The binder covers a patch of an autophagy-related protein from Pentapetalae where a strand edge lies between helices, with hydrophobic side chains in the middle and charged ones around the rim. All structures and binding outcomes here come from computation, not experiment.

Target sequence: MSTSSFKQEHDFEKRHAEAARIREKYPDRIPVIVEKAERSDIPNIDKKKYLVPADLTVGQFVYVIRKRIKLSAEKAIFIFVDNVLPPTGSLMSAIYDERKDEDGFLYVTYSGENTFG

Starting minibinder, 74 residues: SYEEEINKIVRKNIKKLKKLVKKIEKEKDKKKKEKLQRKFFKLFKATLKLINKSGGNIKLMSELLELVLKVMVY

Here is the predicted structure of the unmutated complex.
């Protein structure tokens, strides 16, 4: 299983400090890292870092990702946290509280397939 | 009607949010930009609640989400 490129480019102490600063400064937003699943042929995303409003649902966030990568309406997109497909009706803040990384970021992977293979 | 009245308020808020996005995009001073972003997210949250309260109008929700996308990338 490949390691996040964001984690490879930035050491833990810097990532942890950044996430803590963001959460303190913006308590109504969550820090999210968005990356493409390596084996998927879905379009790449040009920005990894997002301050996501706590009140968005997973489904609403999926819509945002679709628009960012300019995905055709007929093509599927799925998001994964810890290789698990979160419920679309869940709040992003609830996903964050349950699944945030030790560094304080929520890591989200997107794929054109509902499995990571 | 109830939904029609709420939709009028939502459309008015979306116009304000569009103006805020333009101001945020033009603002070069970091502190002033952050202040505009706080105004944006406050109105965004209120508008999101209104859309959900009025039955989740898909077109209005899509317009709102496309606006927040412009501000949430950092």

The binder's second helix faces target R29, P53 and D55, its third lies against the target helix spanning Q60 to R68, and its tail follows the target strand around L51. Each design mutates the parent, meaning the best design so far.

## Design 1: positions 38, 41, 73

What do R38→D, F41→Y and V73→S do to the starting binder?

Result: The design outperforms it in silico and becomes the parent. On the second helix, D38 replaces a like-charge pairing with a salt bridge to target R29. Y41 keeps the ring's packing and adds a hydrogen bond to the backbone of target L51, while S73 in the tail bonds to target R68. Any of these may contribute.

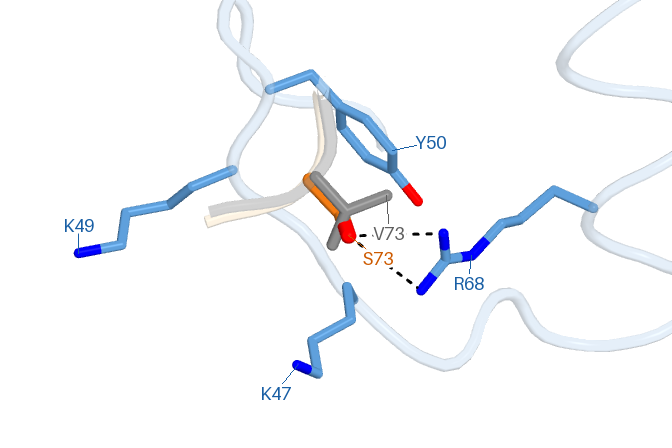
V73→S near target K47, Y50 and R68, with the old side chain gray, the new one orange and target residues blue. Only one of the repeated predictions is pictured each time, with dashes for its possible hydrogen bonds; a bond that most other predictions lack is treated as absent in the text.

## Design 2: positions 38, 48, 72

How do D38→N, L48→R and M72→Q fare?

Result: The modelled interaction gets much weaker. R48 gains a salt bridge to target D55, but N38 loses the one to target R29. Q72 keeps its backbone bond yet leaves target Y50, V52, F61 and V64, a hydrophobic pocket that probably suits an amide poorly.

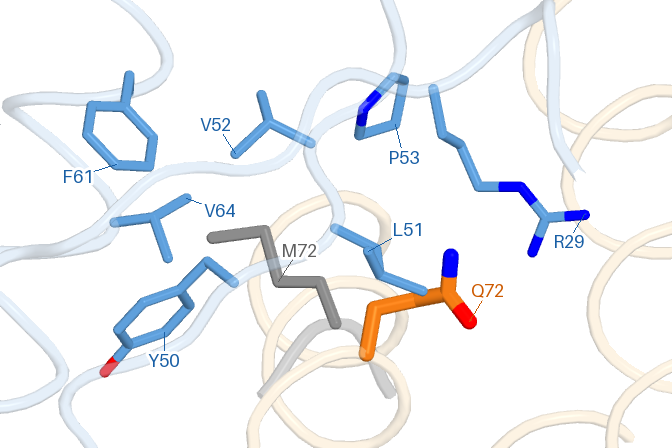
M72→Q with target R29, L51, V52 and F61.

## Design 3: positions 41, 49, 73, 74

What follows from Y41→M, K49→R, S73→D and Y74→N in the binder?

Result: This design ranks far worse. The parent's terminal Y74 rests against target I22, K49, Y50 and L51, whereas the small, polar N74 only grazes target K49. M41 also drops the bond to target L51. A salt bridge from D73 to target R68 apparently cannot compensate.

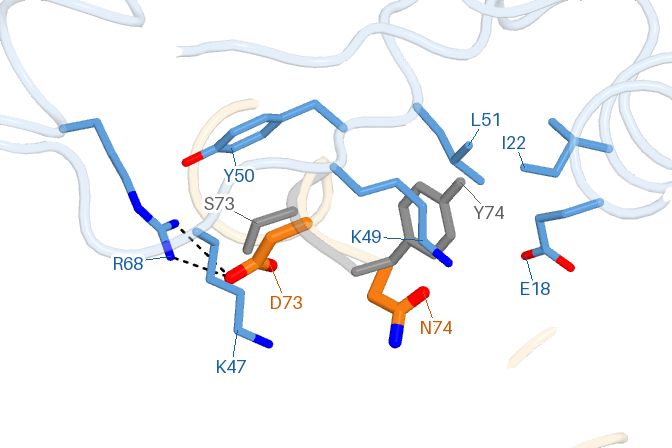
S73→D and Y74→N with target I22, K49 and R68.

## Design 4: positions 41, 62, 65

Where do Y41→E, S62→W and L65→M leave the binder?

Result: It comes out far behind in the prediction. No reliable bound arrangement emerges, so new contacts cannot explain why. Removing the Y41 ring from target R29 and P53 is one plausible cost.

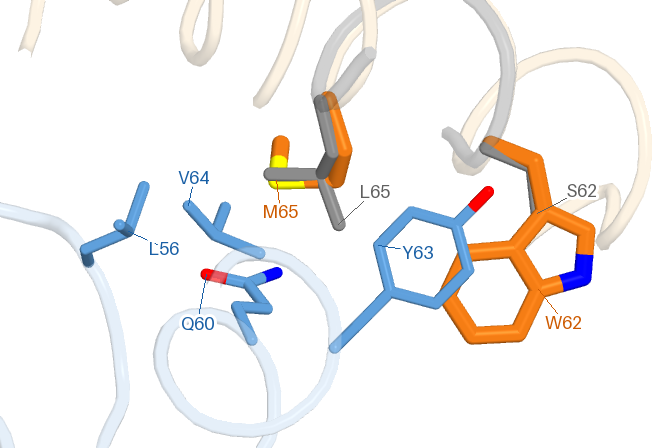
L65→M and S62→W with target Q60, Y63 and V64.

## Design 5: positions 41, 44, 49, 69

What about Y41→W, F44→Y, K49→P and L69→Q?

Result: The set is predicted to diminish binding sharply. W41 lacks the bond to target L51, Y44 exchanges contact with target L56 for a bond to target D55, and D38 and E66 lose their salt bridges. Proline may also distort the binder's second helix.

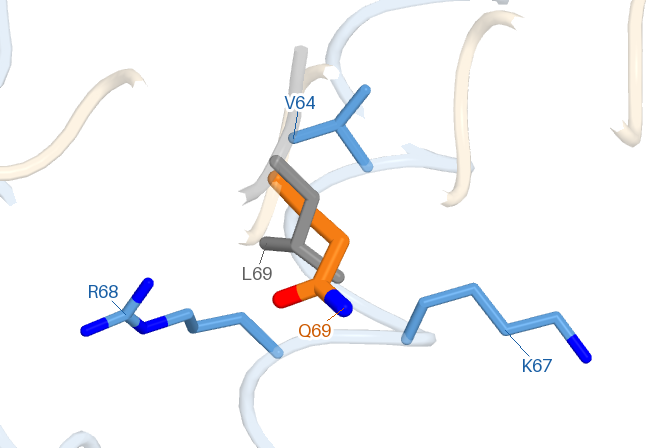
L69→Q with target V64, K67 and R68.

## Design 6: positions 38, 65, 72, 73

Do D38→L, L65→F, M72→E and S73→K help or hurt?

Result: The design heavily underperforms in silico. Its placement is uncertain, so only the parent offers clues: L38 cannot form a salt bridge with target R29, and E72 would bring a charge into the hydrophobic pocket.

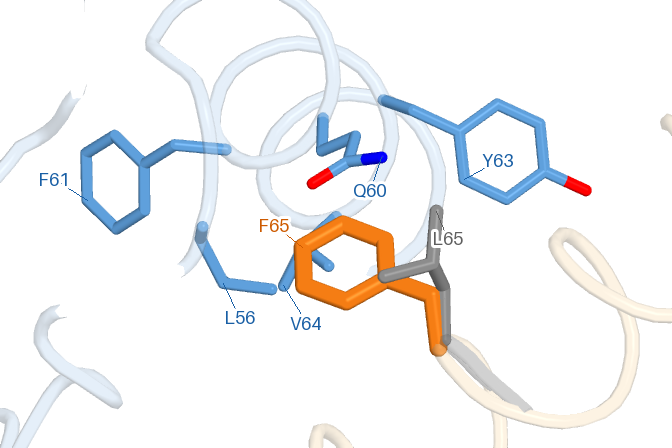
L65→F, laid onto the parent's pose, with target Q60, Y63 and V64.

## Design 7: positions 66, 68, 69, 72

How does the interface respond to E66→D, V68→L, L69→A and M72→I?

Result: The modelled interaction gets stronger, and this becomes the parent. On the third helix, D66 keeps the polar links to target Y63 and K67 while settling against that tyrosine. L68 reaches target L56 as well as P53. A69 gives up side-chain packing but retains its backbone bond to target R68, and I72 fills the same pocket as methionine. The combination may simply fit more snugly.

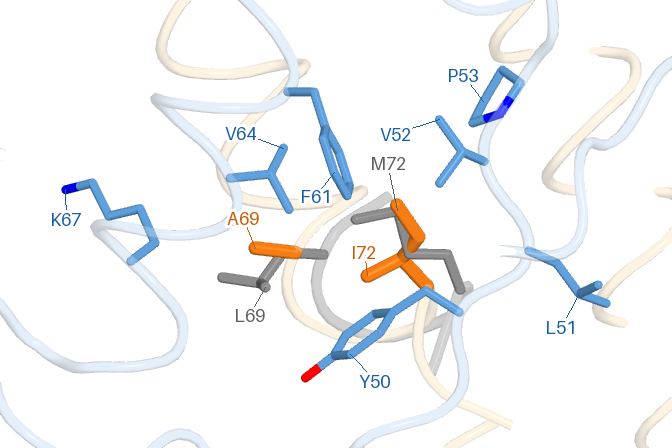
M72→I and L69→A with target Y50, V52, F61 and V64.

## Design 8: positions 45, 73, 74

What changes with K45→R, S73→P and Y74→F?

Result: The ranking stays about level, and the parent is kept. R45 forms salt bridges with target D28 and D55, while the tail loses hydrogen bonds to target R68 and E18. F74 preserves the ring's packing, suggesting that the ring matters more than the hydroxyl.

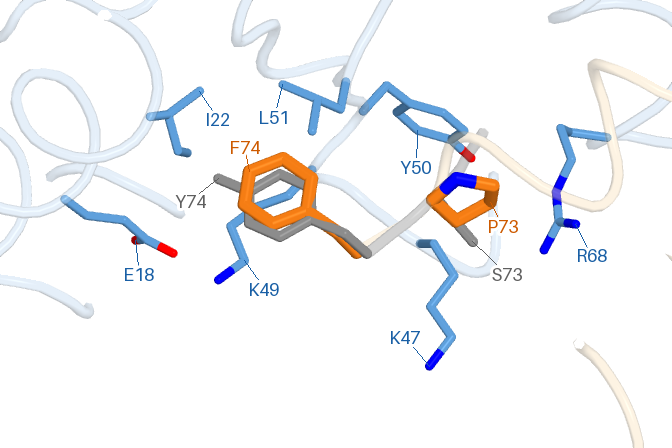
Y74→F and S73→P with target E18, I22, Y50 and R68.

## Design 9: positions 44, 66, 68, 70

What should we expect of F44→L, D66→Y, L68→K and K70→M?

Result: They rank far worse, with no dependable model of the complex. In the parent, F44 and L68 both cover target P53 and L56. Shrinking one and charging the other may spoil that nonpolar patch.

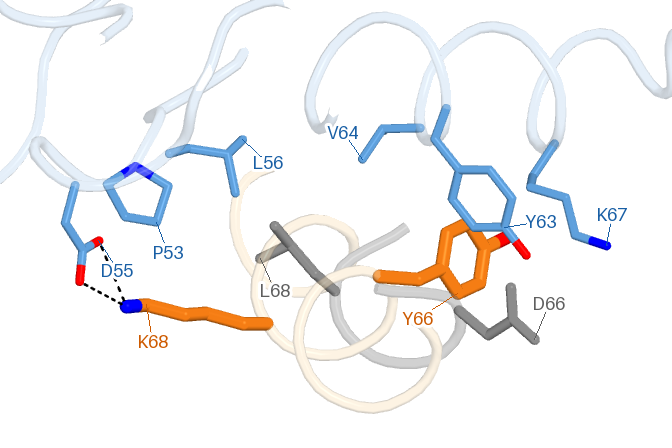
D66→Y and L68→K with target P53, L56, Y63 and K67.

## Design 10: positions 48, 72, 73

How do L48→R, I72→L and S73→R compare with the parent?

Result: They come out far behind in the prediction. Although R48 bonds to target D55 and Q60, L72 retains only target Y50 from the pocket, R73 makes just glancing contact, and the tail loses its backbone bonds to the target strand. Side-chain shape at 72 may matter, though the bulky R73 could equally be responsible.

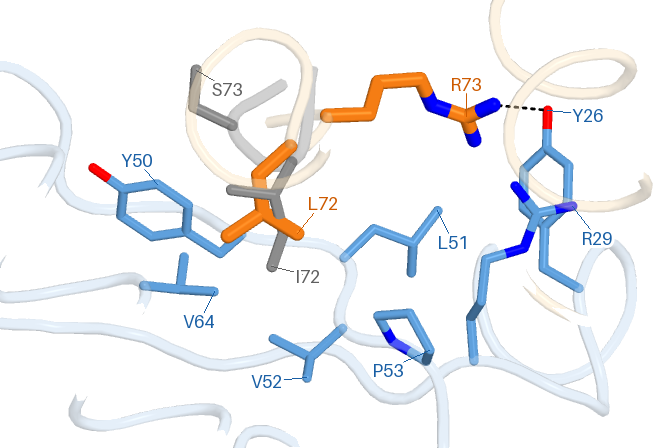
I72→L and S73→R with target Y50, L51 and V52.

## Design 11: positions 45, 62, 73

What is the effect of K45→R, S62→K and S73→V?

Result: Predicted binding is about unchanged, so the parent stays. R45 pairs with target D28 and D55, K62 leans on target Y63, and V73 swaps a hydrogen bond for packing against target R68. These rim contacts seem to add little overall.

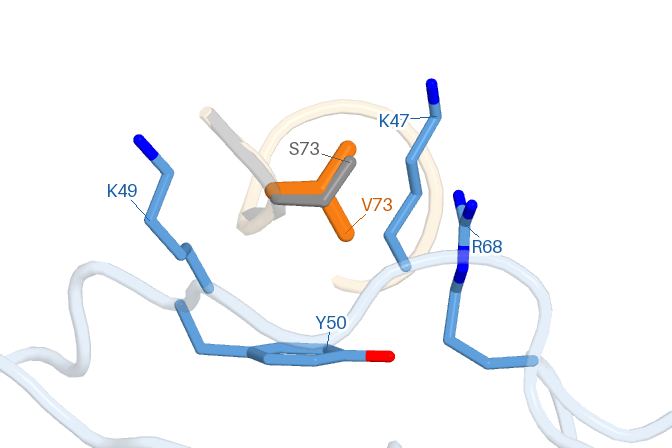
S73→V with target K47, Y50 and R68.

## Design 12: positions 65, 66, 68

Where do L65→F, D66→E and L68→F land?

Result: The modelled interaction becomes much weaker. Both rings keep the leucines' partners, but E66 only brushes target K67, and Y41 shifts from target R29 and L51 toward target D55. Extra bulk on the third helix may displace the second.

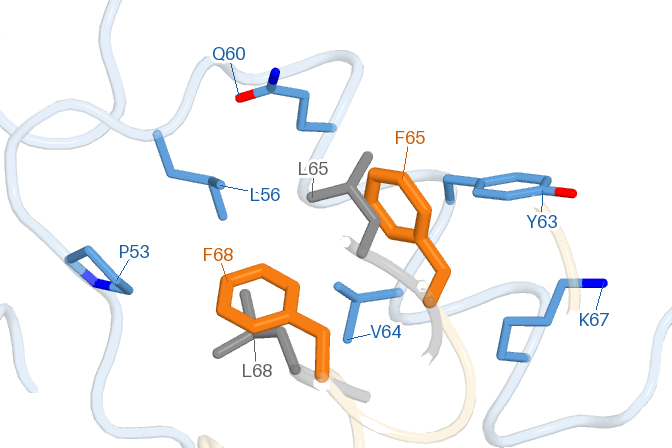
L65→F and L68→F with target P53, L56, Y63 and V64.

## Design 13: positions 66, 68, 69

And D66→F, L68→V and A69→V?

Result: The design ranks worse. V69 adds packing along the target helix, but F66 forfeits the polar links to target Y63 and K67, V68 falls short of target L56, and I72 loses target F61. The losses presumably outweigh the gain.

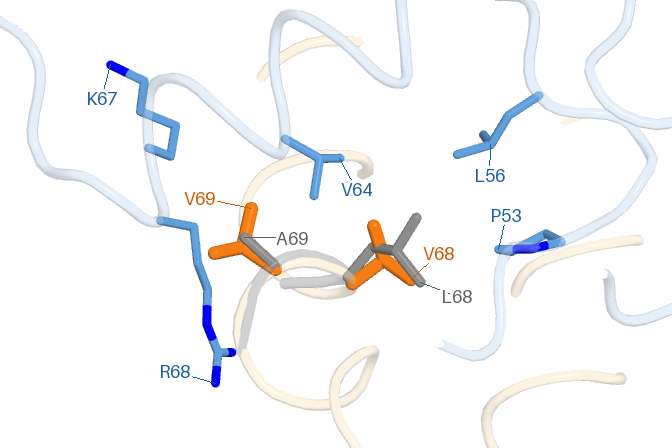
A69→V and L68→V with target P53, L56 and V64.

## Design 14: positions 34, 38, 72

What happens with E34→L, D38→N and I72→F?

Result: The mutations are predicted to diminish binding. Salt bridges to target K25 and R29 disappear, though hydrogen bonds to the latter form. F72 keeps its backbone bond but lies toward target R29 and P53 instead of F61 and V64, perhaps because the ring fits the pocket poorly.

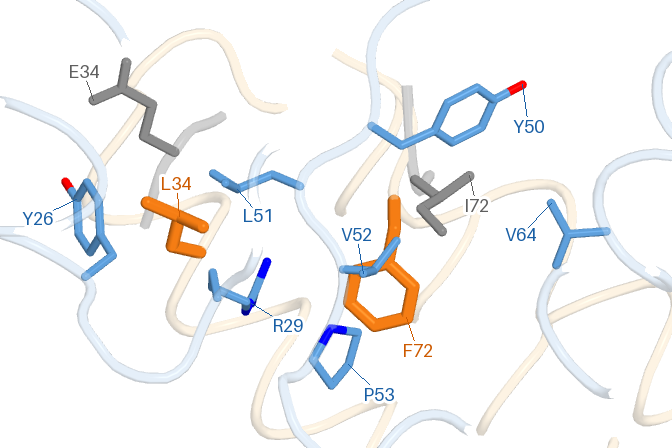
I72→F and E34→L with target Y26, R29, V52 and P53.

## Design 15: positions 41, 44, 73, 74

How does a binder with Y41→E, F44→Y, S73→T and Y74→T perform?

Result: It underperforms in silico by a wide margin. E41 takes over from D38 in pairing with target R29 but sits near the like-charged target D28. Y44 loses target L56, and T74 no longer reaches target E18, I22 or Y50. Removing the rings at 41 and 74 is a likely cost.

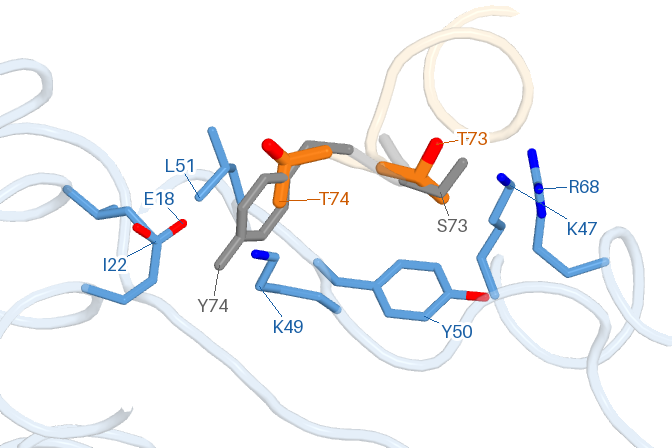
Y74→T and S73→T with target I22, K49 and Y50.

## Design 16: positions 41, 66, 72, 74

Which way do Y41→F, D66→R, I72→M and Y74→F move the prediction?

Result: The design comes out behind. The phenylalanines stay in place but lack the hydroxyl bonds to target L51 and E18. R66 puts a positive charge beside target K67, and M72 misses target V52. Since F74 appears tolerated in design 8, the other mutations are likelier causes.

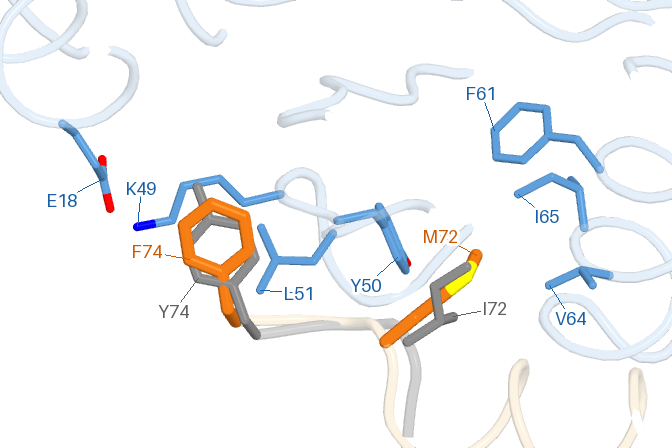
Y74→F and I72→M with target E18, Y50, F61 and V64.

## Design 17: positions 38, 45, 66

What comes of D38→F, K45→R and D66→V?

Result: The modelled interaction gets weaker. F38 finds no stable partner, and V66 touches target K67 without complementing its charge. The bridge from R45 to target D55 seemingly cannot replace what the acids provide.

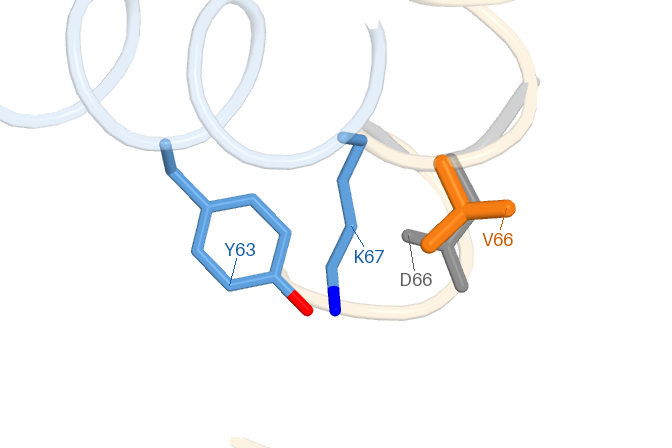
D66→V with target Y63 and K67.

## What the target wants

Design 7 is the best overall and ranks far better than the start, with a confidently predicted interface. It carries R38→D, F41→Y, E66→D, V68→L, L69→A, M72→I and V73→S.

Final sequence: SYEEEINKIVRKNIKKLKKLVKKIEKEKDKKKKEKLQDKFYKLFKATLKLINKSGGNIKLMSELLDLLAKVISY

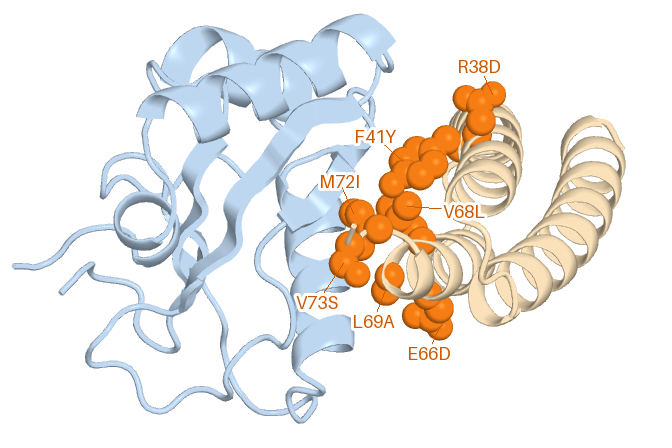
The final complex, with the target pale blue, the binder pale orange and side chains that differ from the start as orange spheres.

Because mutations always come in groups, preferences at single positions are inferences. The predictions favor a tail that pairs its backbone with target K49 and L51, with isoleucine at 72 in the hydrophobic pocket (methionine also fits) and an aromatic ring at 74 against target I22. On the binder's helices, they favor tyrosine at 41, F44 and L68 over target P53 and L56, L65 against the target helix, and aspartates at 38 and 66 facing target R29 and K67. Alanine suffices at 69, while 45, 62 and 73 allow some variety.

The predictions disfavor designs that put polar residues at 68 or 72, remove the rings at 41 or 74, crowd 65 and 68 with phenylalanines, or give up the aspartates. Extra salt bridges to target D55 do not appear to make up for such changes.